# Mutating a nanobody against ribosomal protein bL21

The starting design is a nanobody modelled against the large ribosomal subunit protein bL21 from the Microgenomates group, or possibly one domain of it.

Target: MKYAIIATSGTQYKIEENQIITVDKLEGEKDSTGKITSILLVVDDDKIEIGNPTVKNATVEYQIINQYQGDKVRVSKFKAKSRYRKTMGFRAQLTDIKIIKINL

Starting nanobody: EVQLAESGGGLVEPGGSLRLSCAASGRISSIWAMGWGRQAPGKQRELVATILDNGRTGYVDSVKGRFTISRDNAKNTVYLQMNSLKPEDTAVYYCNALYFLTRSRMDDSWGQGTQVTVSS

A model of the two together, with the target as the first chain:
């Protein structure tokens, strides 16, 4: 089984070919394709390739499935008139991607 | 949320051996991989060995055949046996853990480091 650890958007993900994962926003329109080169580790049936800091010549191709905002995070806030309460929302910008191919 | 404590560094002559230890605590059930990195003066830290949760190991070419990573699951401890040490192996060695935050999203932890000096 082939899988990889990728670094994108300031975090890391374990991914496999044909998997759909949610990551922090990547640029691009729905159905467009992209390439990730920041591959920290690749595991294949026969070997493990460690990046230094990235695995040389490795790439991950993906297709954008969806661009959306995540669930609203509620923040409660009290004004000087204590009977007033305002709920404020914060939504992460998210991208669903399908992993097309892990190239070594 | 994973804490790492390294030990075993020191001064050794070229050709000598050292064994490093790293004990993990905290969120240990989420650990997917542990390993060792090193940073020589003026250089970037580089990962040199890793051991996965299934026991598979990986090494960078510069240490293959000389370094061996192993794990004692009962103690949540990984070891780096370093043989045939060379002056270019001189560095601060850091333990590393890669652990799941969610099903796919991961984070890493690094220890404080232990000095290895290979010198006559």
């Amino acid at each position: 089984m082939k899988y990889a650890i990728i670094a994108t958007s300031g975090t890391q993900y374990k991914i496999e070919e044909n998997q759909i994962i949610t990551v922090d926003k990547l640029e691009g329109e729905k159905d467009s394709t992209g390439k990730i080169t920041s591959i920290l580790l690749v595991v294949d049936d026969d070997k493990i390739e460690i990046g230094n800091p990235t695995v040389k010549n490795a790439t991950v191709e993906y297709q954008i499935i969806n661009q959306y905002q995540g669930d609203k995070v509620r923040v409660s806030k009290f004004k000087a008139k204590s009977r007033y309460r305002k709920t404020m929302g914060f939504r992460a910008q998210l991208t669903d991607i399908k992993i097309i191919k892990i190239n070594l | 949320e994973v804490q790492l404590a390294e030990s075993g560094g020191g001064l050794v002559e070229p050709g000598g051996s050292l064994r490093l230890s790293c004990a993990a605590s905290g969120r240990i059930s989420s650990i997917w991989a542990m390993g060792w990195g090193r940073q020589a003066p003026g250089k970037q830290r580089e990962l040199v060995a890793t051991i996965l949760d299934n026991g598979r190991t990986g090494y960078v070419d510069s240490v293959k055949g000389r370094f061996t990573i192993s794990r004692d699951n009962a103690k949540n401890t990984v070891y780096l046996q370093m043989n045939s040490l060379k002056p270019e192996d001189t560095a601060v060695y850091y333990c590393n853990a890669l652990y799941f935050l969610t099903r796919s999203r991961m984070d890493d932890s690094w220890g404080q480091g232990t000095q290895v000096t290979v010198s006559s």

Numbering is sequential along each chain, with no antibody scheme. Nothing here is measured in a lab: all structures and outcomes are computed predictions.

The nanobody sits mostly against target strands. Its CDR3 loop pairs backbone to backbone with target Q12 and K14, and W32 in CDR1 covers target Y3, I5, K14 and L41. CDR2 and nearby framework residues meet target V43 through I50.

Each trial mutates the incumbent, the best nanobody so far, and is compared with it.

## Trial 1: T57D

Problem: T57 in CDR2 only grazes target I48. What does T57D do?

Solution: It is predicted to be neutral, and the incumbent stays. Aspartate also just brushes I48, so the position is probably too peripheral for the charge to matter.

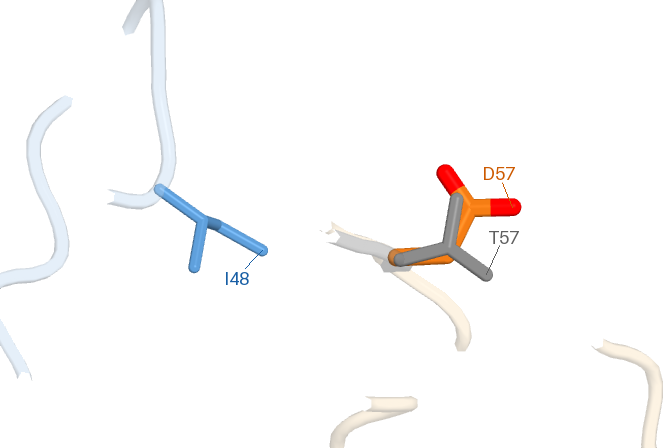
T57D beside target I48, with the old side chain gray, the new one orange and target residues blue. The close-ups each come from a single predicted structure, whose polar contacts are dashed; the description keeps to bonds found in a majority of the models.

## Trial 2: W32L+S104W+M106D

Problem: W32 covers target Y3, I5, K14 and L41. In CDR3, S104 hydrogen-bonds to target Q19 and the K14 backbone, while M106 pairs with the Q12 backbone and lies against Q12 and K14. How does W32L+S104W+M106D fare?

Solution: It is expected to hurt greatly and is dropped. No reliable pose emerges. Bulk at 104 or charge at 106 might disturb the pairing, but no mutation is isolated.

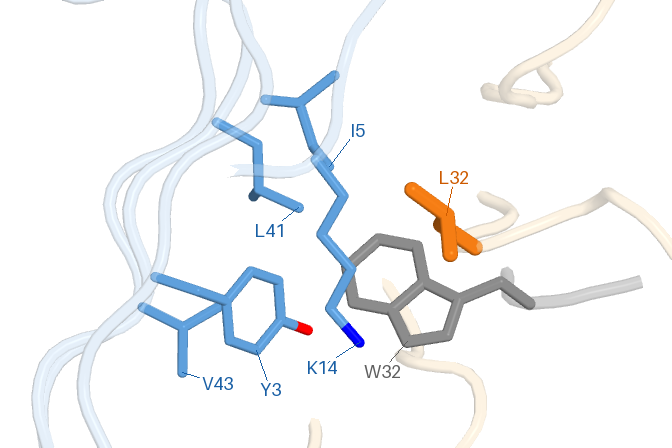
W32L with target Y3, I5, K14, L41 and V43.

## Trial 3: R105N

Problem: R105 in CDR3 rests on target T11 and Y13, hydrogen-bonds to T11 and forms a salt bridge with D24. What follows from R105N?

Solution: The variant is predicted to bind more weakly and is discarded. Asparagine keeps only the Y13 contact, probably lacking the reach and positive charge for the rest.

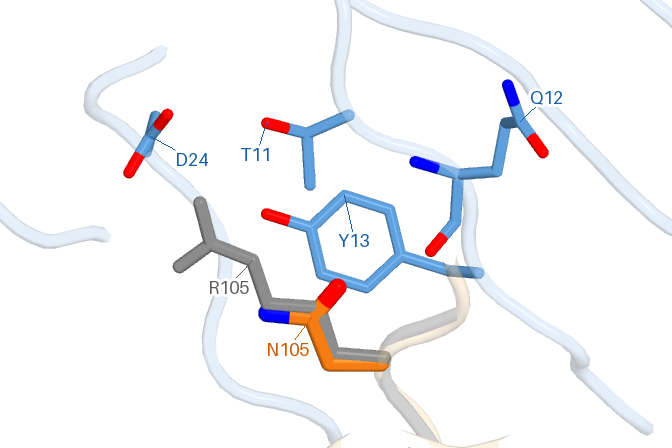
R105N with target T11, Q12, Y13 and D24.

## Trial 4: W32S+G58W+D107T

Problem: W32 spans target Y3, I5, K14 and L41. G58 in CDR2 skims target I48 and I50, and D107 in CDR3 skims Q12. What about W32S+G58W+D107T?

Solution: The set is predicted to be strongly deleterious, and the incumbent stands. With no dependable pose, the cause is uncertain. Serine may leave nonpolar surface uncovered, or tryptophan may crowd position 58.

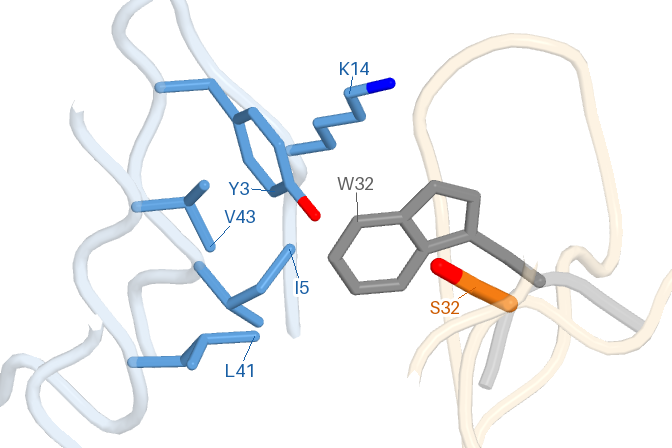
W32S with target Y3, I5, K14, L41 and V43.

## Trial 5: R56L

Problem: R56 in CDR2 hydrogen-bonds to the backbone of target D44, D45 and K47 and leans on I48. How does R56L compare?

Solution: It is predicted to be beneficial and becomes the incumbent. Leucine gives up those bonds and nestles against target V43, D46 and I48. Nonpolar contact may be worth more here than exposed hydrogen bonds that compete with water.

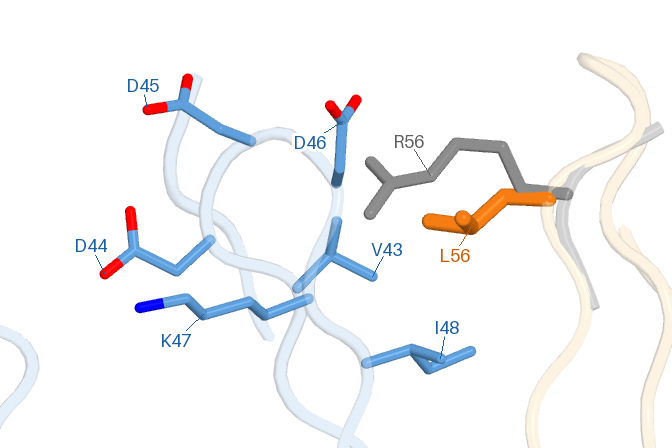
R56L with target V43 through I48.

## Trial 6: T50H+Y59I+S104N

Problem: In CDR2, T50 rests on target I50 and Y59 grazes it. S104 bonds to target K14 and Q19. What does T50H+Y59I+S104N do?

Solution: Much weaker binding is predicted, so the set is dropped. H50 and I59 keep similar contacts. N104 trades the bond to target Q19 for another to the K14 backbone and contact with I21, while L56 leaves target V43. These modest shifts do not clearly explain the loss.

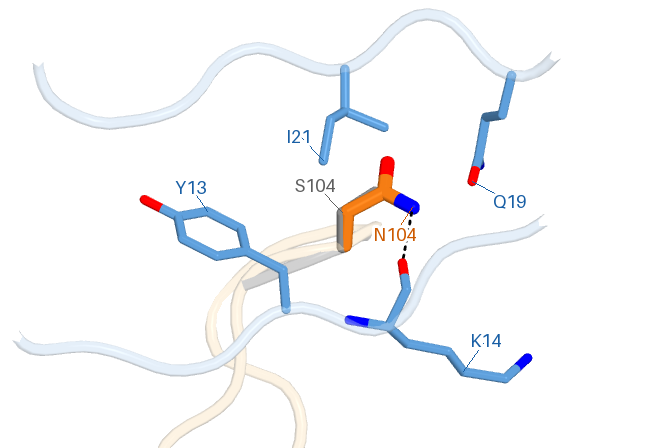
S104N with target Y13, K14, Q19 and I21.

## Trial 7: W32Y

Problem: W32 still lies across target Y3, I5, K14 and L41. What is the effect of W32Y?

Solution: It is expected to hurt badly and is rejected. Tyrosine hydrogen-bonds to target Y3 and contacts Y3 and I5, but loses K14 and L41. M106 gains target I5, and L56 loses V43. A polar hydroxyl may suit this largely nonpolar patch poorly.

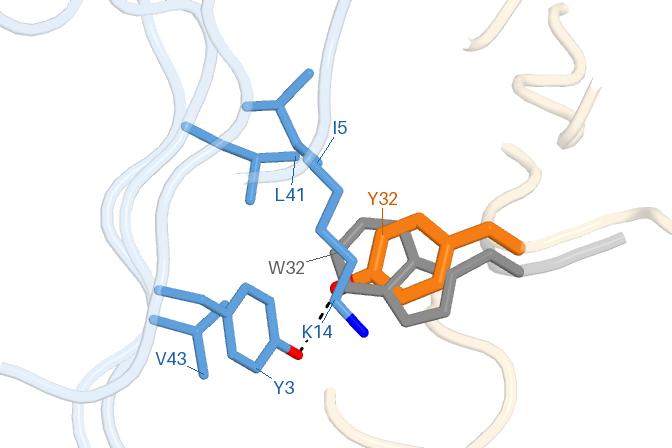
W32Y with target Y3, I5, K14, L41 and V43.

## Trial 8: W32L+R105K+M106L

Problem: W32 retains its contacts with target Y3, I5, K14 and L41. R105 now engages target T11, Y13 and D24, and M106 lies along Q12, Y13 and K14. How does W32L+R105K+M106L fare?

Solution: This variant is predicted to bind more tightly and takes over as incumbent. L32 touches target I5 and K14, while L106 adds I5 and keeps the backbone pairing. K105 stays on target T11 and Y13, without arginine's Y13 hydrogen bond or D24 salt bridge. D108 gains a bond to target Q12, and L56 leaves V43.

The leucines may jointly cover I5 well, though credit cannot be divided. The result also suggests that W32L alone does not explain trial 2.

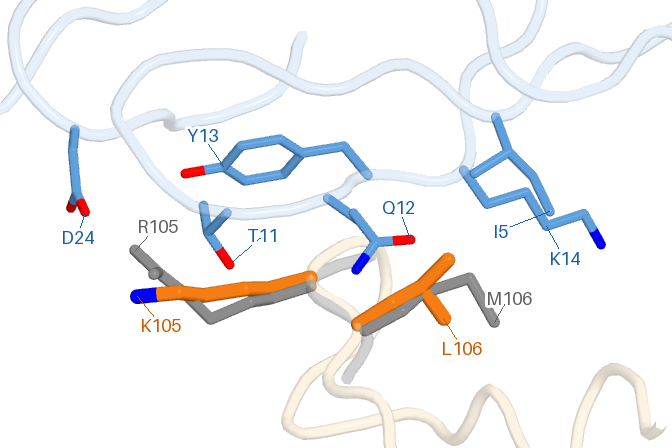
M106L and R105K with target I5, T11 through K14, and D24.

## Trial 9: G58M+R103S+S104T

Problem: G58 skims target I48 and I50, and R103 in CDR3 skims Q19 and I20. S104 bonds to target K14 and Q19 and touches I21. What follows from G58M+R103S+S104T?

Solution: The combination is predicted to be highly deleterious and is discarded. M58 settles on target I48 and I50, but S103 makes no lasting contact and T104 keeps only the backbone pairing. E46, V60 and D108 lose target N52, I50 and Q12, respectively, suggesting a wider shift in the fit.

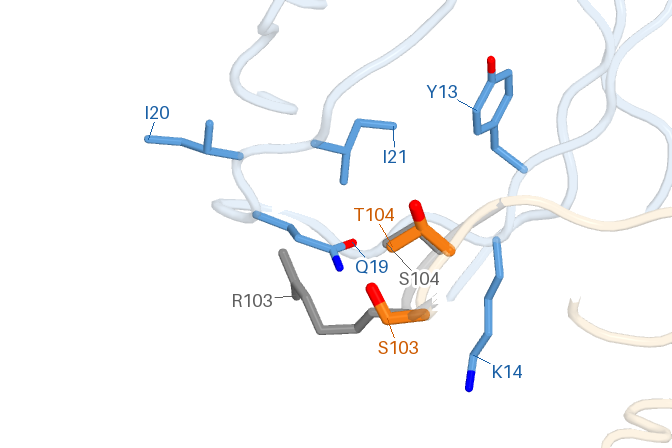
S104T and R103S with target Y13, K14, Q19, I20 and I21.

## Trial 10: Y59K+R103H+L106F

Problem: Y59 brushes target I50, and R103 brushes Q19 and I20. L106 sits against target I5 and Q12 through K14. What about Y59K+R103H+L106F?

Solution: The incumbent stays, as far weaker binding is predicted. The variant finds no convincing pose. A rigid ring may not fit at 106, though the other mutations could be responsible.

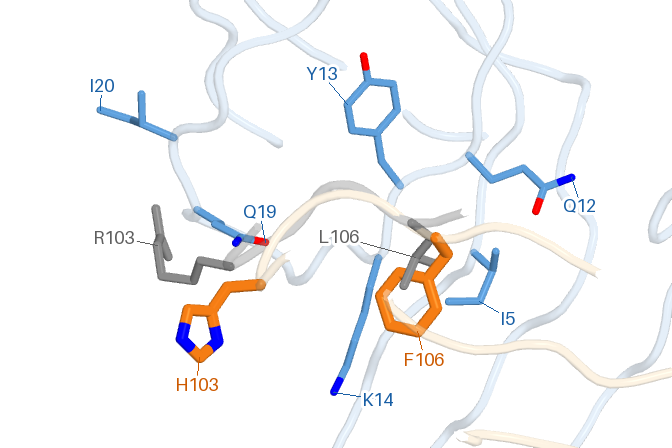
L106F and R103H with target I5, Q12 through K14, Q19 and I20.

## Trial 11: G58A+F100L+L106Y

Problem: G58 lies just within reach of target I48 and I50, F100 in CDR3 rests on K14, and L106 bridges I5 and Q12 through K14. How does G58A+F100L+L106Y compare?

Solution: It is expected to hurt severely and is dropped. A58 contacts target I48 and I50, but L100 disengages and Y106 loses I5 and Y13. L32, S104 and D108 lose target K14, Q19 and Q12, respectively. A loosened CDR3 probably outweighs any gain at 58.

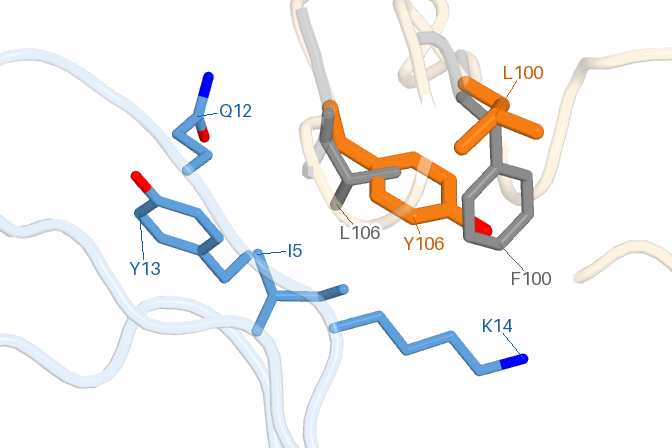
L106Y and F100L with target I5, Q12, Y13 and K14.

## Trial 12: L52Q+R103L+L106R

Problem: L52 in CDR2 leans on target I48, R103 grazes Q19 and I20, and L106 contacts I5 and Q12 through K14. What does L52Q+R103L+L106R do?

Solution: The set is predicted to be very deleterious and is rejected. No trustworthy pose results. Arginine between nonpolar target I5 and positive K14 is a plausible but unproven cause.

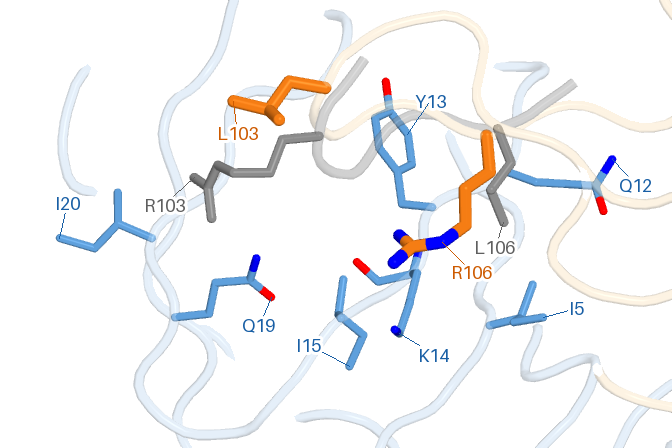
L106R and R103L laid onto the incumbent's pose, with target I5, Q12 through I15, Q19 and I20.

## Trial 13: F100Y

Problem: F100 rests its ring on target K14. What is the effect of F100Y?

Solution: The prediction is neutral, so F100 stays. Tyrosine keeps the contact and adds a hydrogen bond to K14, while L32 loses touch with that lysine. Gain and loss may cancel.

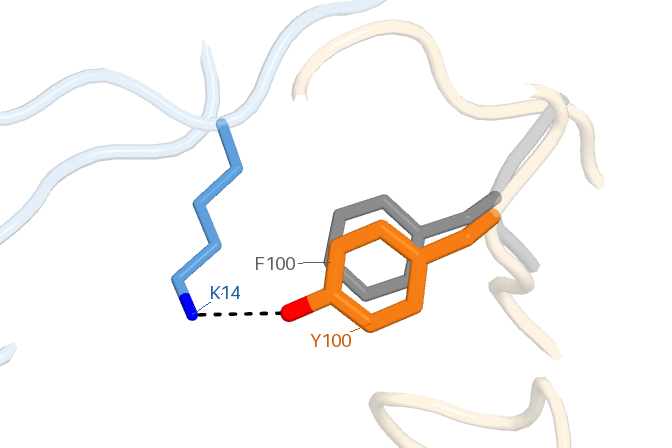
F100Y with target K14.

## Trial 14: L52H

Problem: L52 sits against target I48. What follows from L52H?

Solution: It is expected to help and becomes the incumbent. Histidine contacts target Y3, L41 and I48 and hydrogen-bonds to Y3. N54 also bonds to target Y3 and T50 gains I48, although E46 loses its bond to target N52. A compact polar ring seems to fill this space while offering Y3 a partner.

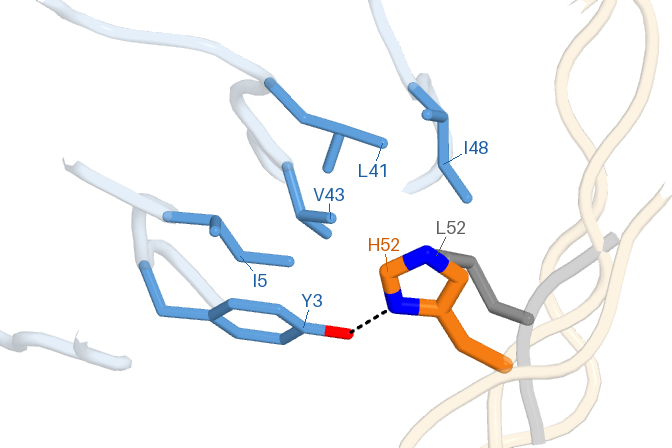
L52H with target Y3, I5, L41, V43 and I48.

## Trial 15: H52F+L98I+L106I

Problem: H52 engages target Y3, L41 and I48. L98 in CDR3 touches target I5, as does L106, which also runs along T11 through K14. How does H52F+L98I+L106I fare?

Solution: Far weaker binding is predicted, and the incumbent holds. F52 adds target V43 but cannot hydrogen-bond to Y3. I98 only grazes target I5 and L41, and I106 retains just I5 and Q12. T50 loses target I48 and I50, and N54 loses its Y3 bond. Both the missing polar ring and isoleucine's different branching may contribute.

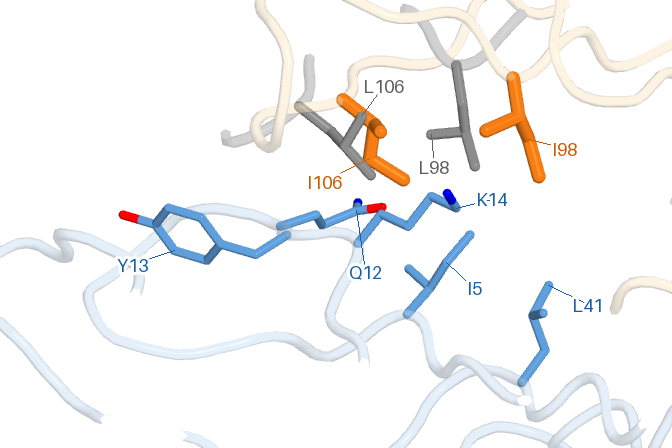
L106I and L98I with target I5, Q12 through K14, and L41.

## Trial 16: N54W

Problem: N54 in CDR2 touches target M1 and hydrogen-bonds to Y3. How does N54W compare?

Solution: It is predicted to be strongly deleterious and is discarded. Tryptophan lies on target M1 and Y3 without the hydrogen bond, and H52 leaves L41. R103 loses a bond to the target I20 backbone and K105 a salt bridge with D24, both present in this incumbent. The bulky ring may nudge the whole nanobody out of place.

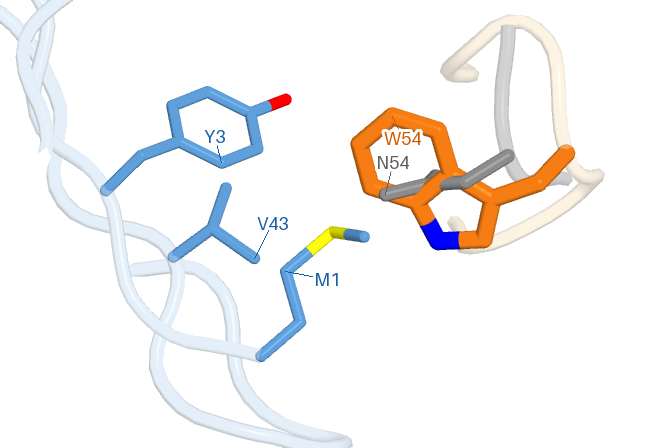
N54W with target M1, Y3 and V43.

## Trial 17: H52Y

Problem: H52 bonds to target Y3 and rests against Y3, L41 and I48. What does H52Y do?

Solution: The mutation is expected to hurt greatly and is dropped. Tyrosine touches only target L41. T50 again loses target I48 and I50, and N54 its Y3 bond. Since those losses also accompany F52, the larger rings probably displace CDR2.

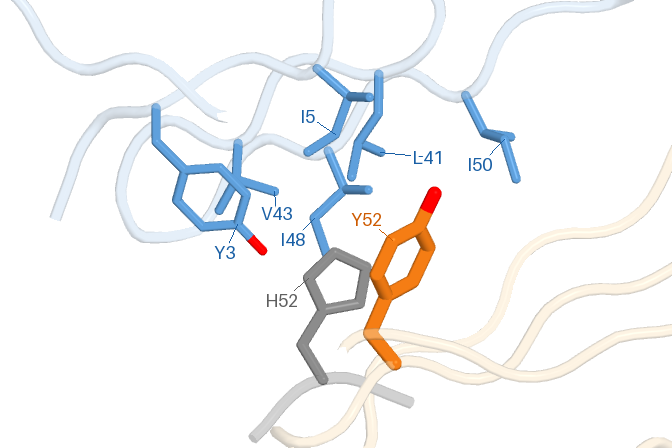
H52Y with target Y3, I5, L41, V43, I48 and I50.

## What this target wants

The best design, from trial 14, carries W32L+L52H+R56L+R105K+M106L. Its modelled interface is confident, and it is predicted to bind far more tightly than the start.

Final nanobody: EVQLAESGGGLVEPGGSLRLSCAASGRISSILAMGWGRQAPGKQRELVATIHDNGLTGYVDSVKGRFTISRDNAKNTVYLQMNSLKPEDTAVYYCNALYFLTRSKLDDSWGQGTQVTVSS

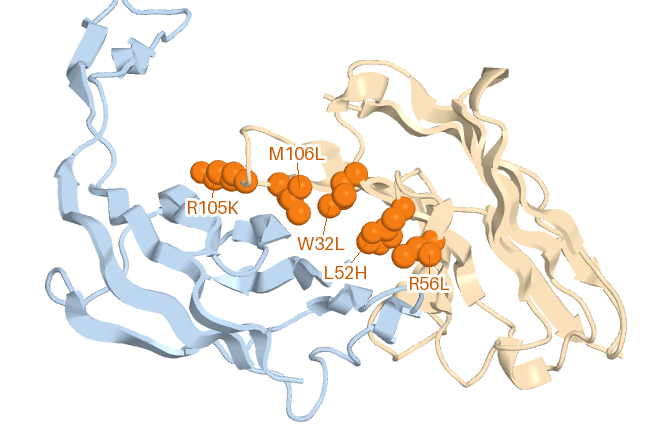
The final complex, with the target pale blue, the nanobody pale orange and side chains that differ from the start as orange spheres.

The predictions favor a CDR3 paired with the backbone of target Q12 and K14, with a small serine at 104 bonding to target Q19 and a long positive residue at 105 near D24. Around target I5 they favor leucines at 32, 98 and 106, and against target K14 an aromatic ring at 100. In CDR2 they favor histidine at 52 and asparagine at 54, both bonding to target Y3, and leucine at 56 on target I48. Nanobody L47, T50 and V60 cover target I50.

The predictions argue against tyrosine at 32 or 52, tryptophan at 54 and asparagine at 105. Charged or aromatic residues at 106, larger ones at 58 or 104, and replacements for R103 also look unfavorable, but appear only in combinations, so that evidence is weaker.